The binder covers a mostly helical surface on a GatB/YqeY domain-containing protein from Alphaproteobacteria, where hydrophobic side chains lie among charged ones.

Target sequence: MREQLAKALNDAVKQQDKRRISTLRLVQTAIKDRDIANRGAGKDPVSDEDILQILVKMAKQRQESAKAFEEGNRLELAEQERQEIVIISEFLPKPLGEADLQKVCAQVVHEVGADGLRDMGRCMNALKEKFPGRMDFGKASGIVKGMLR

Starting binder, a 68-residue minibinder: SRARREFLAEAFDTADGALHQRIDPRRFARKLTRKLGRKYGVSPEAVEKGLRVLLLMFPKARVEAAYQ

In silico complex, binder last:
Amino acid sequence: MREQLAKALNDAVKQQDKRRISTLRLVQTAIKDRDIANRGAGKDPVSDEDILQILVKMAKQRQESAKAFEEGNRLELAEQERQEIVIISEFLPKPLGEADLQKVCAQVVHEVGADGLRDMGRCMNALKEKFPGRMDFGKASGIVKGMLR
Amino acid sequence: SRARREFLAEAFDTADGALHQRIDPRRFARKLTRKLGRKYGVSPEAVEKGLRVLLLMFPKARVEAAYQ
């Protein structure tokens, strides 16, 4: 993962793609600071799984900020946030296809023993734990809700 | 909501005027969102989200927000 990100940054510099350079540097900074924090806490260096969690969090934060910039009538800033999401998403695993999404939602509902809408939170937490970055969790929420009604 | 939109719009407009000043972005943003949160009566959660987003307008704070 680190090697893939480093190669992508080098390619972005050669292409003079300012938005891409800025976004990938933010990703590398987040990884580096997580490494420093881990070393200070006696933890292992940042793994590829940790990097995935960082990317998912960065993308989610930008989804929220884009919406806030829209609400505050700053559409240019909202678009900038969305462009960064596209870049970050290139390093996330492919989203599950529709059939696979239905299947894994059904599997999680069964595994947690969910039988009602009060179980939505447990189902959604299990999906987020098992398939980070693999789905639109808003869409998955609708699917699980339908299974529990 | 209308209150949330007005809160965010005024926060962003005010921050635009401050981007070129030698100020502490975190302290500025915290004071501004607290003041505007009371003015528009938005929830504490909306104030906190507004603070996080407002910091993204300041380049130095944007790098720091990547750790959050």
């Amino acid at each position: 993962m680190r090697e893939q990100l480093a190669k992508a940054l080098n390619d972005a510099v050669k292409q003079q793609d300012k938005r891409r350079i800025s976004t990938l540097r933010l990703v590398q900074t987040a990884i580096k600071d997580r490494d420093i924090a881990n070393r200070g806490a006696g933890k292992d260096p940042v793994s590829d799984e940790d990097i995935l969690q960082i990317l998912v969090k960065m993308a989610k934060q930008r989804q929220e900020s884009a919406k806030a910039f829209e609400e505050g009538n700053r559409l240019e800033l909202a678009e900038q946030e969305r462009q960064e999401i596209v870049i970050i998403s290139e390093f996330l695993p492919k989203p599950l296809g529709e059939a696979d999404l239905q299947k894994v939602c059904a599997q999680v509902v069964h595994e947690v023993g969910a039988d009602g809408l009060r179980d939505m939170g447990r189902c959604m937490n299990a999906l987020k734990e098992k398939f980070p970055g693999r789905m639109d969790f808003g869409k998955a929420s609708g699917i699980v809700k339908g299974m529990l009604r | 909501s209308r209150a949330r939109r007005e809160f965010l719009a005024e926060a962003f407009d005010t921050a635009d005027g401050a981007l070129h000043q030698r100020i502490d972005p975190r302290r500025f943003a915290r004071k501004l969102t607290r003041k505007l949160g009371r003015k528009y009566g938005v929830s504490p959660e909306a104030v906190e989200k507004g603070l996080r987003v407002l910091l993204l307008m300041f380049p130095k704070a944007r790098v720091e927000a990547a750790y959050q």

The binder meets this surface mainly with its first and third helices. All structures and binding outcomes here come from computation, and none has been measured. Each round edits the baseline, the best binder so far, and only a predicted gain is carried forward.

## Round 1: positions 15 and 67

What happens with A15V in helix 1 and Y67H in helix 3?

Prediction: about even, so neither is kept. Position 15 has no steady target contact before or after. Y67 rests against target T29 and D33, whereas H67, in a shifted pose, meets target I21 and R25 and hydrogen-bonds to the latter. Contacts elsewhere are both gained and lost.

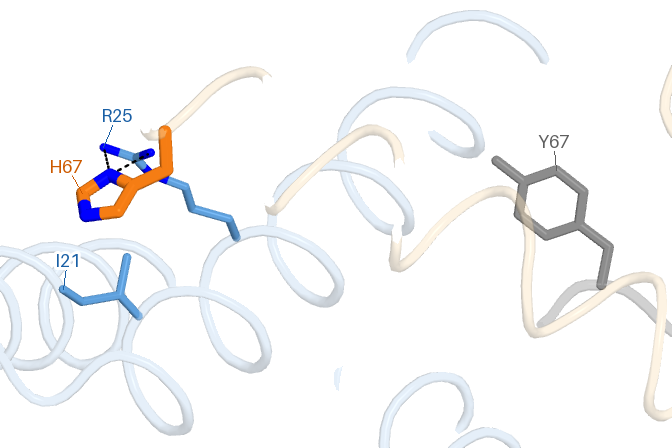
Y67H near target I21 and R25, with the old binder laid onto the new pose: old side chain gray, new one orange, target residues blue. Each close-up shows one of several predicted models, with close polar atoms joined by dashes; only those that persist from model to model count as bonds in the text.

## Round 2: position 15

And what does A15V do alone?

Prediction: a loss. Valine still makes no steady contact, but binder V63 loses target L26, and binder Q68 loses its backbone hydrogen bond to target K57. The effect seems indirect, perhaps because branched valine suits a helix less well than alanine. Y67H may have offset this cost in round 1.

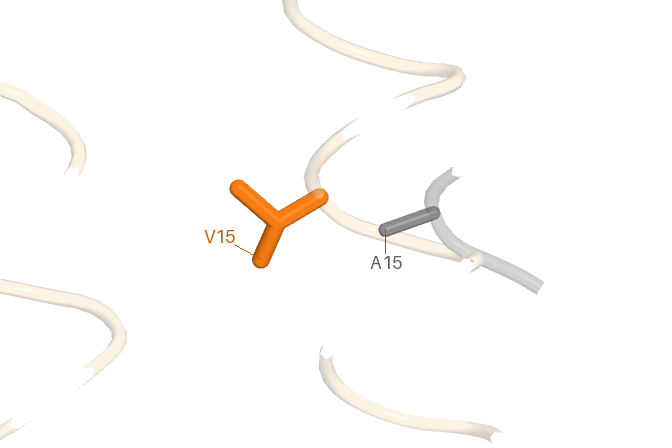
A15V, with no target residue near enough to draw.

## Round 3: position 67

How does Y67L, near the binder's C-terminus, fare?

Prediction: it comes out ahead and enters the baseline. In place of tyrosine's contacts with target T29 and D33, leucine lies against target A30, R34 and I54, with a backbone hydrogen bond to R34. A smaller, aliphatic side chain may settle more easily here.

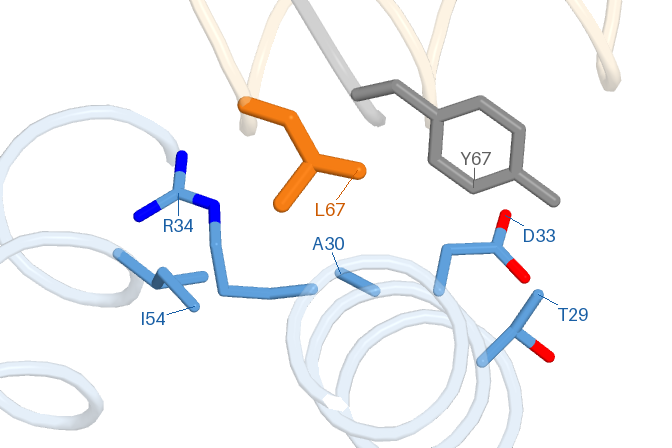
Y67L with target T29, A30, D33, R34 and I54.

## Round 4: position 12

What follows from F12H, a change of ring in helix 1?

Prediction: a large loss. F12 nestles among target A68, F69, G72 and R74, where a helix runs into a loop. The variant cannot be placed reliably, so its contacts are unknown. Histidine is probably too small and polar to replace that hydrophobic packing.

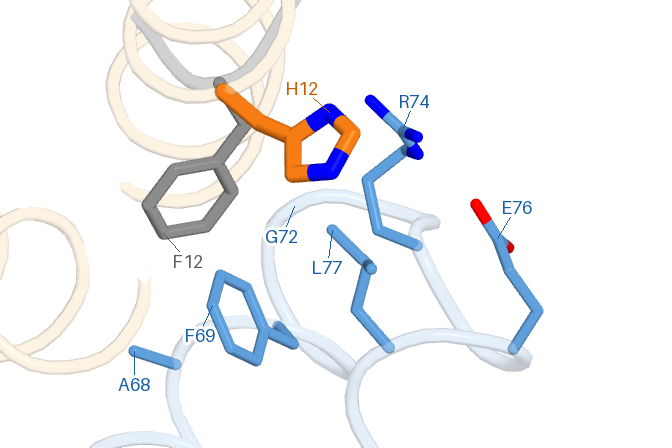
F12H laid onto the baseline pose, with target A68, F69, G72, R74, E76 and L77.

## Round 5: positions 53 and 66

Helix 3 takes two larger side chains, V53F and A66M. With what result?

Prediction: the pair is predicted to bind far worse, and its position on the target is uncertain. In the baseline, V53 fits against target S65, A68 and F69, and A66 against target M58. Either site could be crowded by the extra bulk, but the two effects cannot be separated.

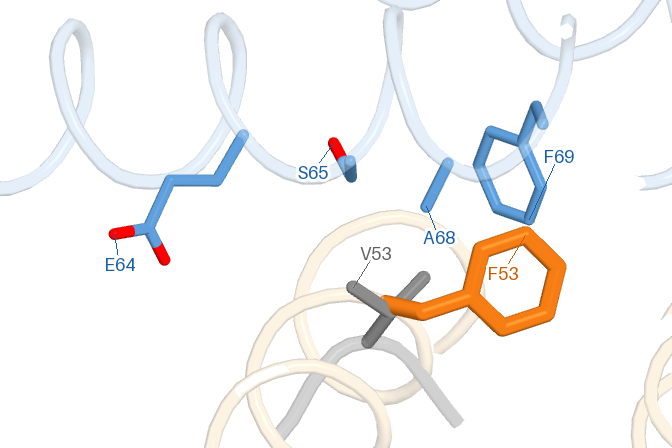
V53F laid onto the baseline pose, with target E64, S65, A68 and F69.

## Round 6: positions 13 and 49

What about D13E in helix 1 together with K49Y in helix 3?

Prediction: far behind, with no dependable pose. D13 forms a salt bridge with target R74, while K49 has no steady partner in this baseline. Glutamate keeps the charge but lengthens its reach, and tyrosine swaps a charge for a ring. Either could be responsible.

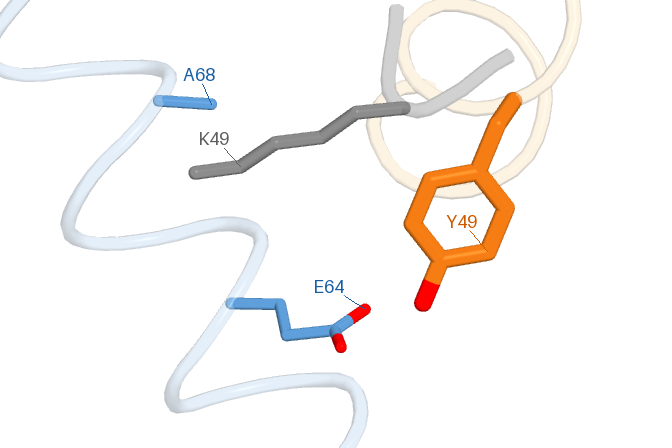
K49Y laid onto the baseline pose, with target E64 and A68.

## Round 7: position 67

How does the flexible, unbranched side chain of L67M compare?

Prediction: essentially level, so leucine stays. Methionine exchanges target A30, R34 and I54 for T29 and D33, and binder M57 picks up target L77. Tyrosine also touched T29 and D33, so these contacts alone do not explain the outcomes at this position.

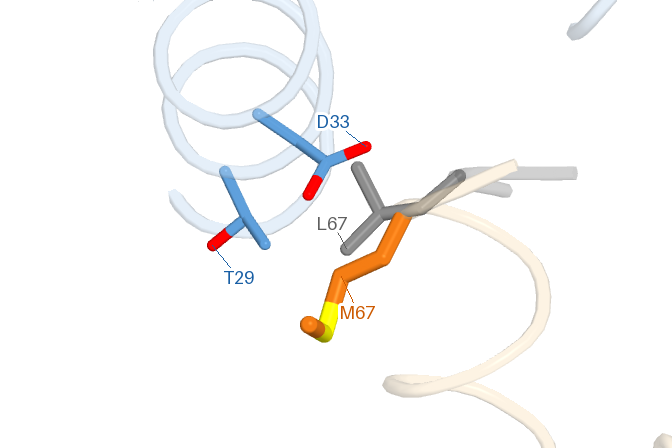
L67M with target T29 and D33, the old binder laid onto the new pose.

## Round 8: position 5

Early in helix 1, what is the effect of R5Y?

Prediction: a steep loss. R5 leans on target E71, and with tyrosine no trustworthy arrangement emerges. Although R5 forms no salt bridge, its long, positive side chain may suit this acidic neighbour better than a neutral ring does.

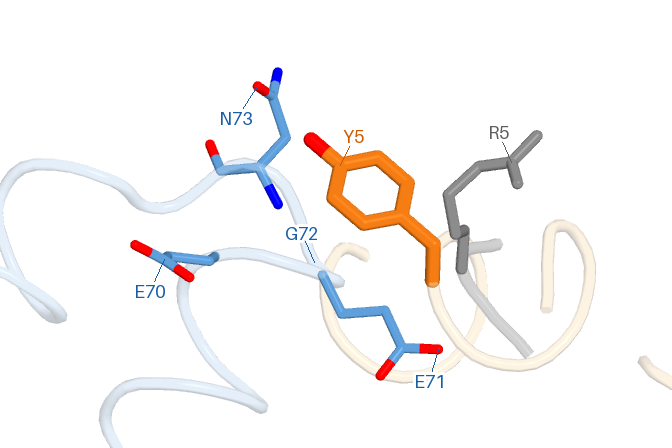
R5Y laid onto the baseline pose, with target E70, E71, G72 and N73.

## Round 9: position 5

And a small side chain at the same place, R5V?

Prediction: this too comes out far behind, without a reliable pose. Valine is probably too short to reproduce arginine's contact with target E71. Since both a large and a small neutral residue lose, charge or flexible reach likely matters more than size alone.

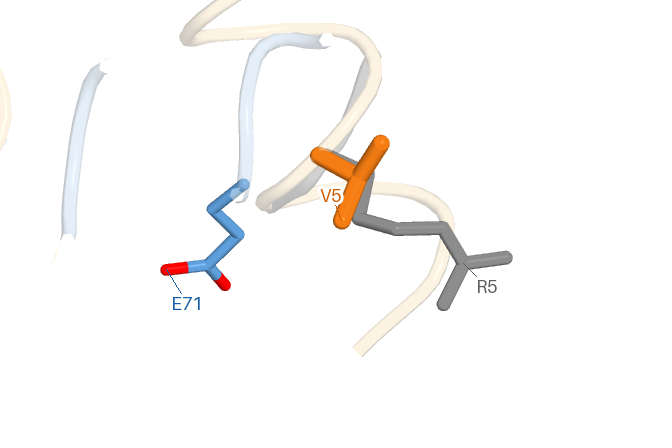
R5V laid onto the baseline pose, with target E71.

## Round 10: position 12

What does the larger ring system of F12W bring?

Prediction: much weaker binding. The pose becomes uncertain, leaving nothing to compare with phenylalanine's fit among target A68, F69, G72 and R74. Together with F12H, this suggests that being aromatic is not enough, and that the site favors phenylalanine's shape and nonpolar ring.

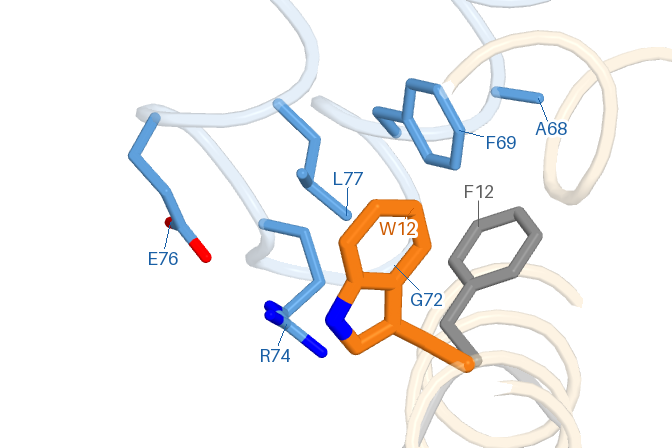
F12W laid onto the baseline pose, with target A68, F69, G72, R74, E76 and L77.

## Round 11: positions 65 and 66

How do A65V and A66L, neighbours late in helix 3, perform?

Prediction: a heavy loss, with the binder's placement unresolved. Binder A65 makes a backbone hydrogen bond to target Q61, and A66 touches target M58. Such a close approach may leave little room for bigger side chains, though neither edit is tested alone.

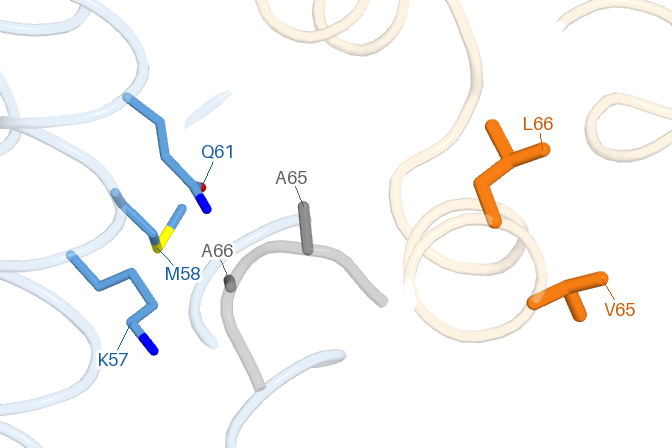
A66L and A65V laid onto the baseline pose, with target K57, M58 and Q61.

## Round 12: positions 53 and 66

What if one side chain grows and another disappears, with V53L and A66G?

Prediction: the design is predicted to bind much worse. L53 keeps target S65 and A68 but loses F69, and G66 gives up target M58. Binder M57 gains target L77, but binder L8 loses target A68 and binder Q68 loses its hydrogen bond to target K57. Poorer packing at either site, or glycine loosening the helix, could explain the drop.

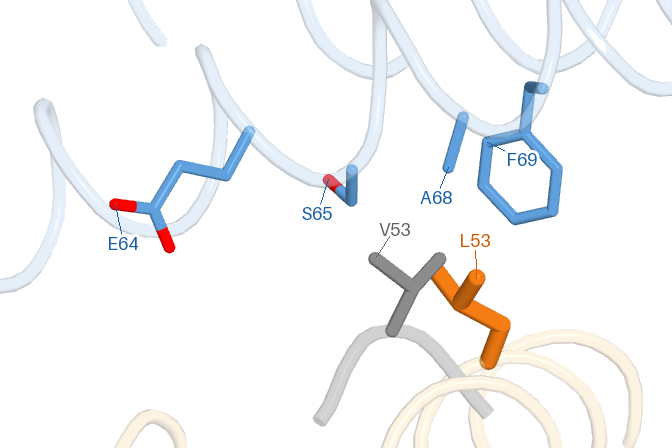
V53L with target E64, S65, A68 and F69.

## Round 13: position 56

What comes of putting a charge in mid-helix 3 with L56E?

Prediction: a gain, making this the baseline. Leucine rests on target Q61, while glutamate forms a salt bridge with target R62 and a hydrogen bond to target S65, despite the like charge of target E81 nearby. The pose shifts: binder K60 reaches target L26 and takes over the salt bridge to E81 from binder R62. The benefit may come from this wider rearrangement as well as from glutamate's own contacts.

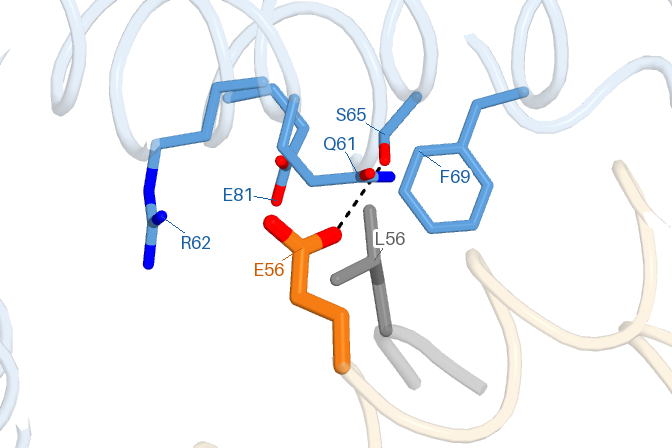
L56E with target Q61, R62, S65, F69 and E81.

## Round 14: positions 56 and 59

Where does the reversal E56L lead when paired with P59H, also in helix 3?

Prediction: ahead again, and both edits are kept. L56 trades glutamate's polar contacts for target Q61. P59 only grazes target L26, and H59 only grazes L26 and T29. Binder L67 gains target R25, while binder V63 loses target S22 and R25.

This design differs from the round 3 baseline only by P59H, which points to that edit as useful. Such light contacts explain little, but removing a proline may let the helix form more regularly.

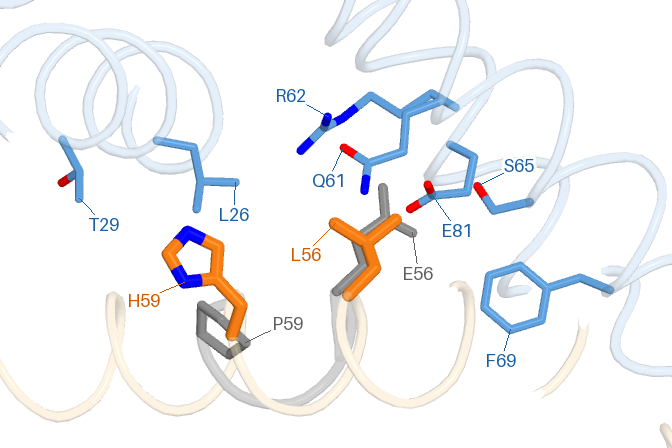
E56L and P59H with target L26, T29, Q61, R62, S65, F69 and E81.

## Round 15: positions 4 and 60

How does the binder respond to R4N in helix 1 and K60E in helix 3?

Prediction: it comes out behind. R4's packing and salt bridge with target E71 give way to a hydrogen bond from N4. K60 bridges to target E81 and E84 while lying near the positive target R62. E60 still touches target L26 but reverses that pattern, pairing with R62 and facing both glutamates. Both edits plausibly worsen the charge match, and their shares are unknown.

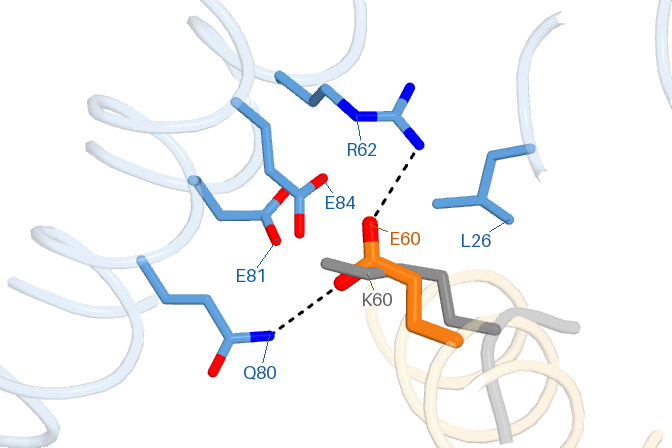
K60E with target L26, R62, Q80, E81 and E84.

## Round 16: position 52

What does R52K, one positive residue for another in helix 3, change?

Prediction: no real difference, so arginine remains. R52 forms a salt bridge with target E64, whereas lysine has no steady contact. That bridge apparently contributes little.

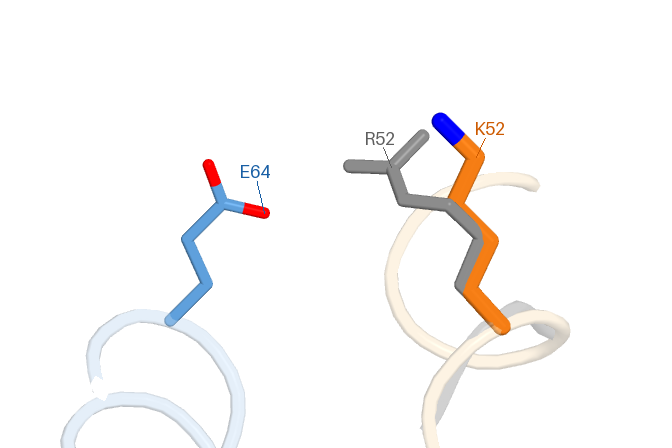
R52K with target E64.

## What this target wants

The best design is the one from round 14, carrying Y67L and P59H, with position 56 back at leucine. It is predicted to bind far better than the start, with a confidently modelled interface.

Final binder: SRARREFLAEAFDTADGALHQRIDPRRFARKLTRKLGRKYGVSPEAVEKGLRVLLLMFHKARVEAALQ

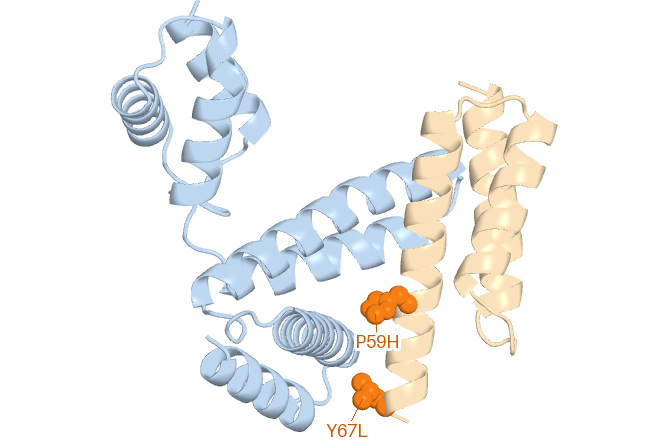
The whole final complex, target pale blue and binder pale orange, with side chains that differ from the start as orange spheres.

On helix 1, the predictions favor phenylalanine at 12, against target A68, F69, G72 and R74, and arginine at 5, beside target E71. Around them, binder L8 and A9 add packing, R4 pairs with target E71, and D13 and D16 pair with target R74.

On helix 3, binder V53 and M57 cover target F69, while K60 touches target L26 and bridges to target E81 and E84. The predictions favor histidine over proline at 59, and leucine or methionine over tyrosine at 67. Position 56 appears in improved designs as either leucine or glutamate, and 52 accepts arginine or lysine.

They argue against histidine or tryptophan at 12, tyrosine or valine at 5, and valine at 15. More tentatively, since these positions changed only in pairs, they favor keeping valine at 53, alanine at 65 and 66, aspartate at 13, and positive charges at 4, 49 and 60.